User: The target is the HEPN AbiU2-like domain-containing protein from the Pseudomonas syringae group.

Target sequence: MFDIRNAATDIALFLSFATEIRREAVLYEQMFCDESSVAVANDTFPDTLSVIRRCVFVSVVTRLCAMFDPPESMNRENFSFAHLKTKYSDHFSDELLQDCIDIEDRVRDLGIKGFRNKLIAHHDRLAVFGDENYVHNIEQNDLPELLDSIIDLFCSLIDAMPGRGEITMTGKGAGDFSDSDNGAALLLALAVGSKK

Starting nanobody, numbered sequentially: EVQLVESGGGLVQAGGFLRLSCELRGSNIKLGNMAWFRQAPGKEREFVAGMFWTTLYAEFVKGRFTISRDNAKSTVYLQMSSLKPEDTAIYFCARANRVRVSDDESDYDYWGRGTQVTVSS

Co-folded model of the target and the binder:
């Protein structure tokens, strides 16, 4: 028997994962894609910030890839996109199912799984740290846009379920950085602190 | 908080060119699924072009208009060429919170105020 509280628990947990990954993707862009932030990074601690850049990028891609694991791997149930799509299949409209296909195609087109597989299987230093043309097609905004689409999908799913009005869930925009505490503010503080 | 601000409209002769711009304003929001609609006086608003991961054009466009974007500027463009008097309308920018690019205006969540395009014969 369908229970909206169980669905809300599952979807809220999945959204919390997506939101955390989105925060990391947004942080990455604030620190390493904004022209003024890049200039500060290059003028202050370029080696340190280059390592941090790669670590944040790998974390985002690896965790995003894990969200798209099959429902079961090595006799363990994965709490993934596919798992929730299967579990709540009766509540997906044709429109939401098409959105699922488009999201899954986008994950494939960005090369996210290929990049993760190279990290695991080969420990290829060029793929991890320096080969710009290696294994993925991710450009500025791609990761936050993908994560927003995933979040919007599951918000739309829960909003369409019977009993939705009996529960309260965190809305879109949860976990956004403030104007005073974000990646750009961090680099501004480094620029000020590095003046002598 | 989220705002769409169109610009680039004006008066142009038939056969001419215009580029419309739509800037998305709002902290922590990305362009996403963006579209252009238009409305001529006394007519219903109609889809022109939309873009996210895929691109869709209305049939009347027939290659005369091109939608594009600049993510760094949070701006979507409509490059209009070979303009005809029947292209005279208010052009609206819209954004949807979904993946599929749609020609149905009811699927769009945010709207700009529009920019007037007038094509003289």
């Amino acid at each position: 028997m369908f229970d909206i509280r169980n669905a809300a628990t599952d979807i809220a947990l999945f959204l919390s994962f997506a939101t955390e990954i989105r925060r990391e993707a947004v942080l990455y862009e604030q620190m390493f894609c904004d022209e003024s932030s890049v200039a500060v990074a290059n003028d202050t601690f370029p080696d340190t910030l280059s390592v941090i850049r790669r670590c944040v990028f790998v974390s985002v891609v690896t965790r995003l890839c894990a969200m798209f694991d099959p429902p079961e791997s090595m006799n363990r149930e994965n709490f993934s996109f596919a798992h929730l799509k299967t579990k709540y299949s009766d509540h997906f409209s044709d429109e939401l199912l098409q959105d699922c296909i488009d999201i899954e195609d986008r994950v494939r087109d960005l090369g996210i799984k290929g990049f993760r597989n190279k990290l695991i299987a080969h420990h290829d230093r060029l793929a991890v740290f320096g080969d710009e043309n290696y294994v993925h097609n991710i450009e500025q905004n791609d990761l936050p846009e993908l994560l927003d689409s995933i979040i919007d999908l599951f918000c739309s799913l829960i909003d369409a379920m019977p009993g939705r009005g009996e529960i309260t869930m965190t809305g879109k925009g949860a976990g956004d950085f403030s104007d005073s505490d974000n990646g750009a503010a961090l680099l501004l503080a480094l620029a000020v602190g590095s003046k002598k | 908080e989220v705002q769409l601000v169109e610009s680039g409209g004006g008066l142009v002769q038939a056969g001419g060119f215009l580029r419309l711009s739509c800037e998305l304003r709002g902290s922590n929001i990305k362009l996403g699924n963006m579209a252009w609609f238009r409305q001529a006086p006394g007519k219903e608003r109609e889809f022109v072009a939309g873009m996210f991961w895929t691109t869709l054009y209305a049939e009347f466009v027939k290659g005369r208009f091109t939608i594009s974007r600049d993510n760094a500027k949070s701006t979507v463009y409509l490059q209009m060429s070979s303009l005809k008097p029947e292209d005279t309308a208010i052009y609206f920018c819209a954004r949807a919170n979904r993946v599929r690019v749609s020609d149905d205006e009811s699927d769009y969540d945010y709207w700009g105020r529009g920019t007037q395009v007038t094509v003289s014969s």

Expert: Every structure and outcome here is computed by prediction, not measured in an assay.

User: What happens to binding if we go with Asn97Tyr and Arg100Lys in the binder?

Expert: It is predicted to get much weaker, with no reliable pose. In the starting design, these CDR3 residues only graze the target: Asn97 at Asp152 and Lys172, Arg100 at Gln98 and Asp99. Such light contacts don't explain the loss, and the starting design remains the current lead.

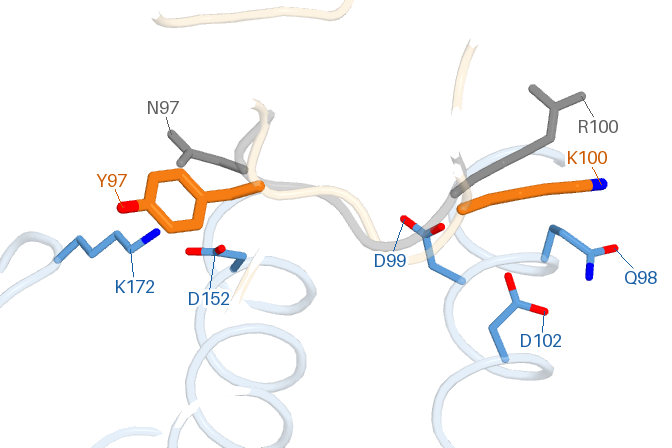
Asn97Tyr and Arg100Lys overlaid on the earlier pose near target Asp99 and Asp152, with old side chains gray, new ones orange and target residues blue. Here and below, any dashes link polar atoms that lie close in one sampled model; the description keeps to bonds found in a majority of the models.

User: Will Phe52Tyr let the binder engage the target more strongly?

Expert: No, far less strongly in the prediction, which finds no convincing complex. Phe52, in CDR2, rests against target Glu145. Tyrosine adds only a hydroxyl, but at the tip of a rigid ring it may be hard to accommodate. Phe52 stays.

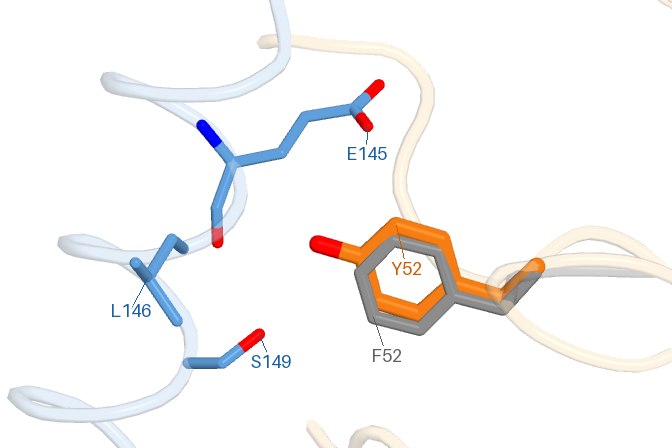
Phe52Tyr overlaid on the earlier pose near target Glu145, Leu146 and Ser149.

User: Should the mutant with Arg98Gly and Arg100Pro bind worse than the current lead?

Expert: Yes, it is expected to bind far worse, and its placement is uncertain. Glycine gives up Arg98's packing and salt bridge with target Glu95, while proline removes the positive charge near target Asp99. Both could also reshape CDR3, so either may be responsible. Neither is kept.

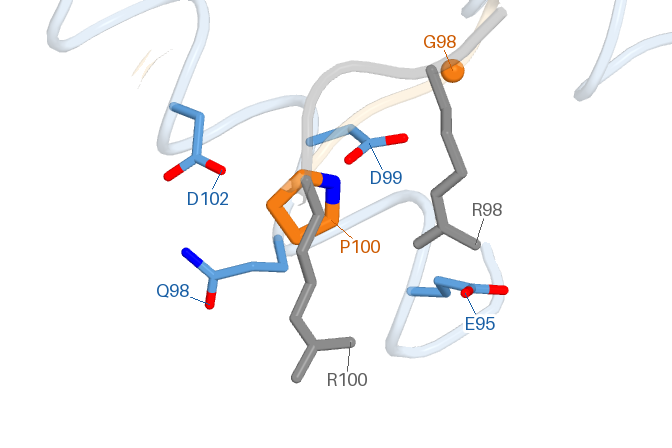
Arg98Gly and Arg100Pro overlaid on the earlier pose near target Glu95 and Asp99.

User: How do Asn28Thr and Arg95Lys alter the way the binder recognises the target?

Expert: Predicted recognition improves, and this mutant becomes the current lead. In CDR1, Asn28 lies against target Asp176 and hydrogen-bonds to the backbone of target Phe177. Thr28 instead hydrogen-bonds to target Arg22 and Asp176, plausibly because its hydroxyl can both accept and donate. The binder's backbone bond to Arg22 persists.

In CDR3, Arg95 sits near the like-charged target Lys172, whereas Lys95 has no lasting contact, which may ease repulsion. Either change could account for the gain.

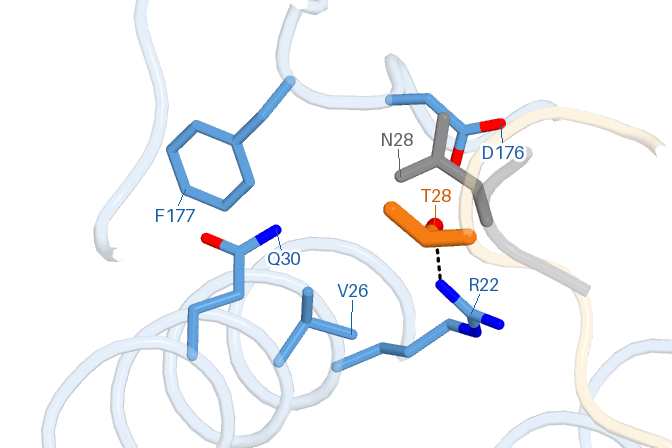
Asn28Thr with target Arg22, Asp176 and Phe177.

User: Is the mutant with Ile29Gln and Trp53Gln a stronger binder?

Expert: No, it is predicted to be much weaker, without a dependable pose. Ile29 only brushes target Arg22, but Trp53 in CDR2 covers target Ile103, Arg106 and Leu146. Glutamine probably cannot replace a broad ring on that largely hydrophobic patch, though losing Ile29 might also unsettle CDR1. The current lead stands.

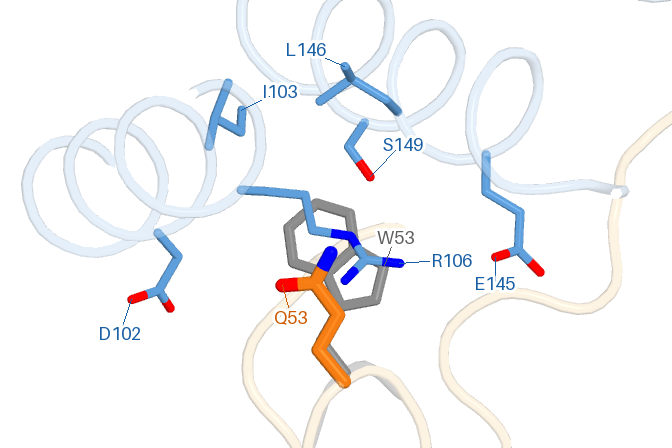
Trp53Gln overlaid on the earlier pose near target Ile103, Arg106 and Leu146.

User: What happens to binding with Arg100Asn alone?

Expert: Predicted binding falls sharply, and no clear pose emerges. Arg100 makes only glancing contact with target Gln98, Asp99 and Asp102, so packing explains little. Its long, positive side chain may attract those aspartates in a way short, neutral asparagine cannot. Arg100 stays.

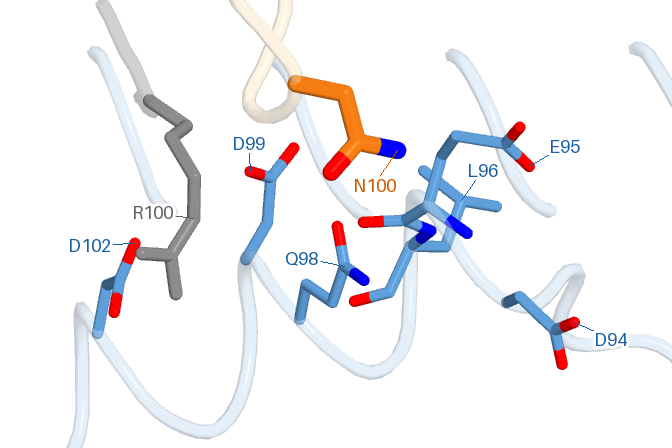
Arg100Asn overlaid on the earlier pose near target Gln98, Asp99 and Asp102.

User: Will Asn97Asp with Arg100Ile let the binder engage more strongly?

Expert: No, modelled binding is far weaker, and the binder has no settled position. In the current lead, Asn97 lies against target Asp152, so aspartate there could bring like charges together. Isoleucine also removes the arginine beside target Asp99 and Asp102. Their effects can't be separated, and both are dropped.

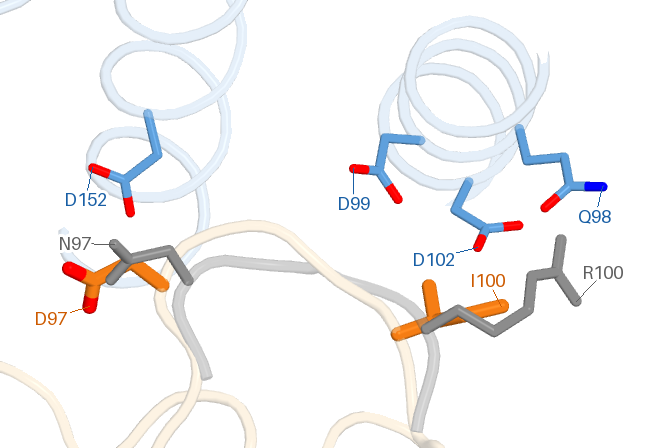
Asn97Asp and Arg100Ile overlaid on the earlier pose near target Asp99, Asp102 and Asp152.

User: Should the mutant with Thr28Tyr and Lys30Thr bind worse than the current lead?

Expert: No, it is expected to bind about the same. Tyr28 trades the hydrogen bonds to target Arg22 and Asp176 for packing against target Val26 and Pro144. Thr30 loses the lysine's salt bridge to target Glu29 and its contact with Asn141, but still touches Pro144 and Glu145 and adds a hydrogen bond to Asp148. The gains and losses in CDR1 may cancel, and the current lead is unchanged.

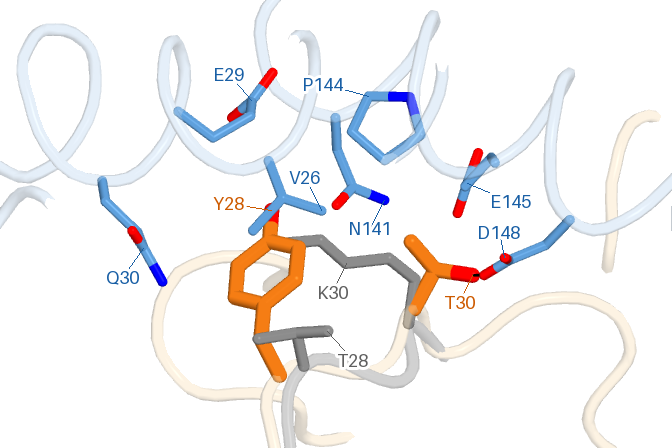
Thr28Tyr and Lys30Thr with target Val26, Glu29, Pro144 and Asp148.

User: How does Arg100Phe alter recognition?

Expert: It worsens greatly in the prediction, leaving no trustworthy pose. Phenylalanine offers bulk but neither charge nor side-chain hydrogen bonds to target Asp99 and Asp102. Together with the asparagine result, this suggests Arg100 matters more than its light contacts imply, so it stays.

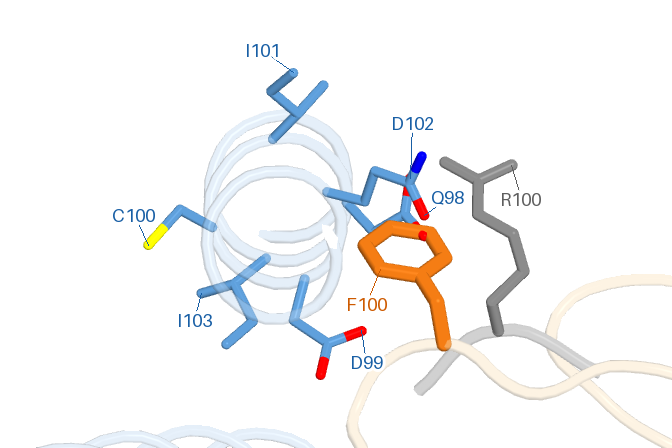
Arg100Phe overlaid on the earlier pose near target Gln98, Asp99 and Asp102.

User: Is the Arg98Glu mutant a stronger binder?

Expert: No, its computed binding is much weaker, and its pose is unresolved. In the current lead, Arg98 forms a salt bridge with target Asp99, and target Glu95 is nearby. Reversing the charge probably turns attraction into repulsion. Arg98 is retained.

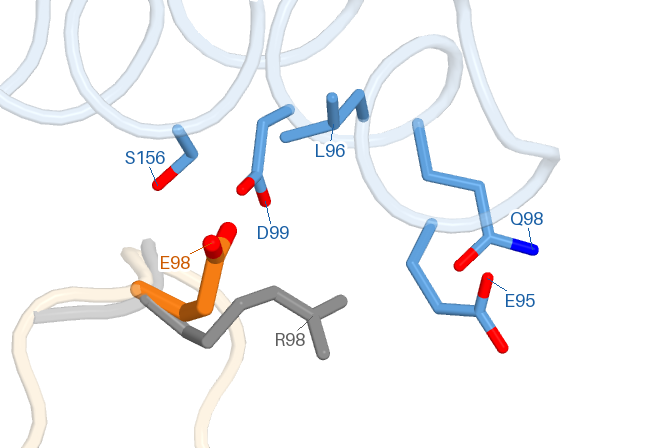
Arg98Glu overlaid on the earlier pose near target Glu95 and Asp99.

User: What happens if we go with Trp53Asp and Arg98Asn?

Expert: Binding is predicted to weaken greatly, with no credible complex. Small, charged aspartate is a poor substitute for the ring lying over target Ile103 and Leu146, even with target Arg106 close by. Asparagine also forfeits the salt bridge to target Asp99. Either loss might be enough, and neither change is adopted.

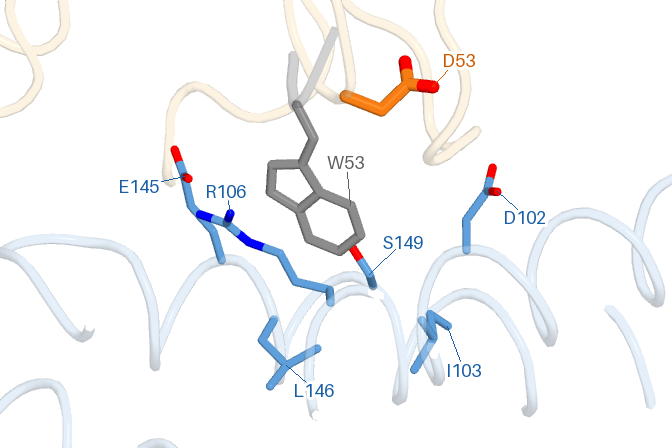
Trp53Asp overlaid on the earlier pose near target Ile103, Arg106 and Leu146.

User: Will Trp53Tyr with Asn97Arg let the binder engage more strongly?

Expert: No, far less strongly by prediction, and the pose is unreliable. Tyrosine is aromatic but may cover too little of target Ile103, Arg106 and Leu146. Arg97 could in principle pair with target Asp152, yet may be too large for the asparagine's place. The cause stays open, and the current lead holds.

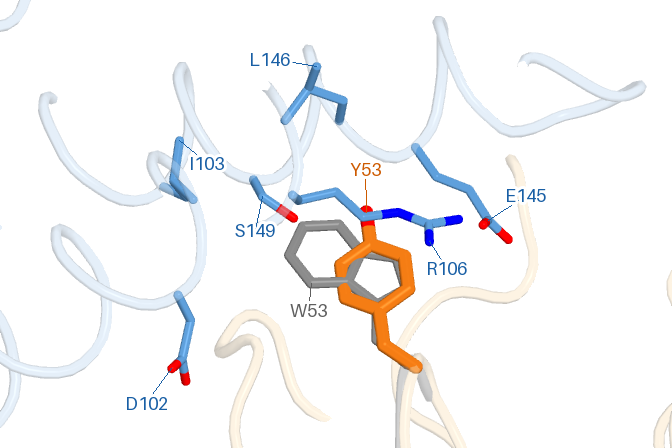
Trp53Tyr overlaid on the earlier pose near target Ile103, Arg106 and Leu146.

User: Should the mutant with Phe52Lys and Asp109Leu bind worse than the current lead?

Expert: No, it is expected to bind better, and it takes over as the current lead. Lys52 keeps the phenylalanine's packing against target Glu145 and adds a hydrogen bond to target Ser149. A flexible, positive side chain may suit this acidic spot better than a rigid ring. Elsewhere, binder Trp53 gains a hydrogen bond to Glu145, and binder Thr28 settles against target Asp176.

Position 109, in CDR3, has no stable target contact before or after. Removing its negative charge could still help indirectly, so Lys52 can't take sole credit.

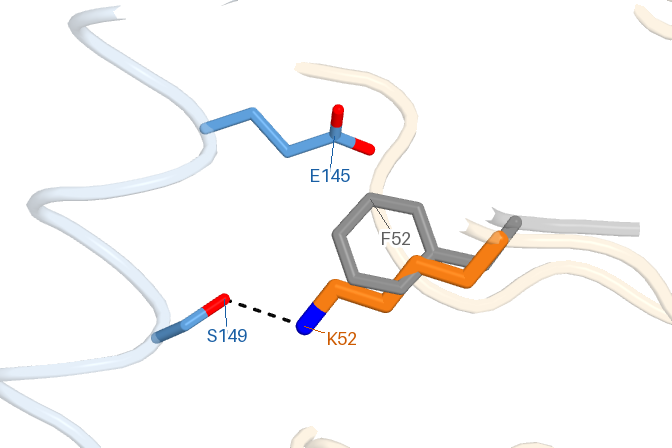
Phe52Lys with target Glu145 and Ser149.

User: How does Lys30Tyr alter recognition?

Expert: Predicted recognition improves greatly, making this mutant the current lead. Lys30 has a salt bridge to target Glu29 and touches target Asn141 and Pro144. Tyr30 gives up the bridge but packs against all three, plus target Val26. Filling this site with a ring seems to be worth more than the charge pair.

Other contacts shift too. Binder Ser27 gains hydrogen bonds to target Gln30 and Asp179, and binder Thr28 now meets target Phe177. Binder Gly32 and Trp53 lose their hydrogen bonds to target Glu145, and binder Asn97 stops packing against target Asp152.

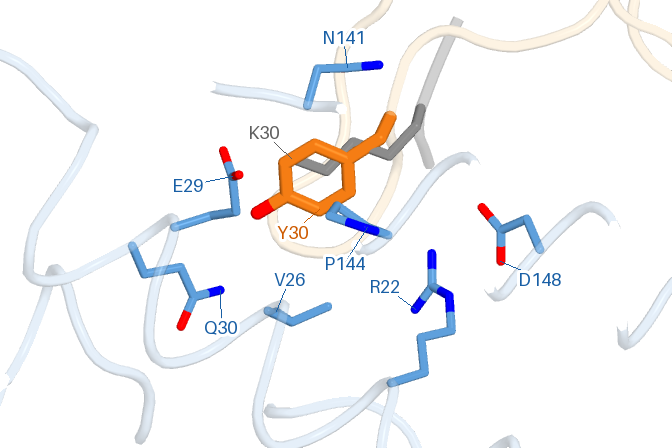
Lys30Tyr with target Val26, Glu29, Asn141 and Pro144.

User: Is the mutant with Leu31Tyr and Gly32Ser a stronger binder?

Expert: No, it is predicted to be far weaker, with no well-defined pose. Leu31 hydrogen-bonds to target Asn141 through its backbone, and Gly32 just skims target Glu145. Larger side chains might distort this stretch of CDR1, though the contacts don't single out either change. Both are discarded.

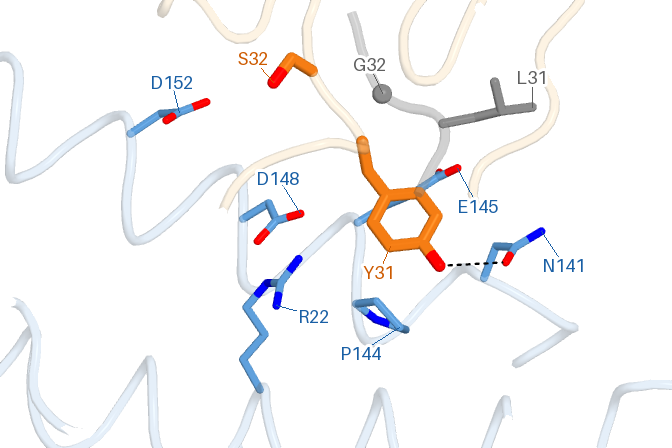
Leu31Tyr and Gly32Ser overlaid on the earlier pose near target Asn141 and Glu145.

User: Which design comes out best, and what does this target want from a binder?

Expert: The best carries Asn28Thr, Lys30Tyr, Phe52Lys, Arg95Lys and Asp109Leu. It is predicted to bind far better than the start, with a confidently modelled interface.

Final sequence: EVQLVESGGGLVQAGGFLRLSCELRGSTIYLGNMAWFRQAPGKEREFVAGMKWTTLYAEFVKGRFTISRDNAKSTVYLQMSSLKPEDTAIYFCAKANRVRVSDDESDYLYWGRGTQVTVSS

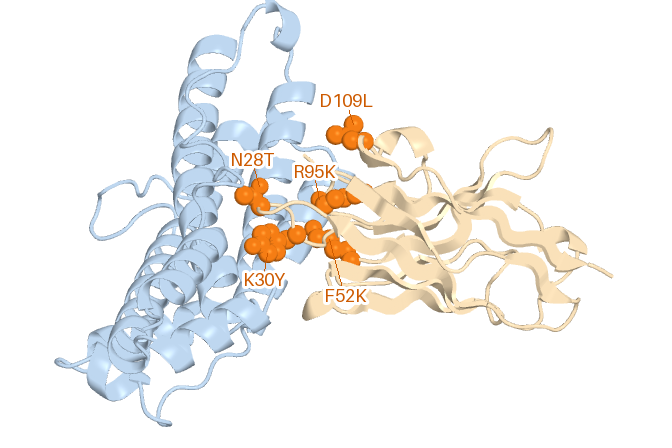
The final complex, with the target pale blue, the binder pale orange and side chains that differ from the start as orange spheres.

In CDR1, the predictions favor tyrosine at 30, against target Val26, Glu29, Asn141 and Pro144, and a small hydrogen-bonding residue at 28, beside target Arg22 and Asp176. In CDR2, they favor tryptophan at 53, over target Ile103, Arg106 and Leu146, and flexible lysine at 52, by target Glu145 and Ser149, although the lysine only appears together with Leu109.

In CDR3, they favor arginines at 98 and 100, facing target Glu95 and Asp99. Binder Val99 packs against target Ile103 and Leu153, and framework Arg69 and Asn71 hold target Glu145 and Asn141, but these three are never varied.

The predictions argue against tyrosine at 52, a negative charge at 98, and replacing Arg100. Changes to binder Ile29, Leu31, Gly32, Trp53 and Asn97 also fare badly, though only in pairs, so those warnings are less certain.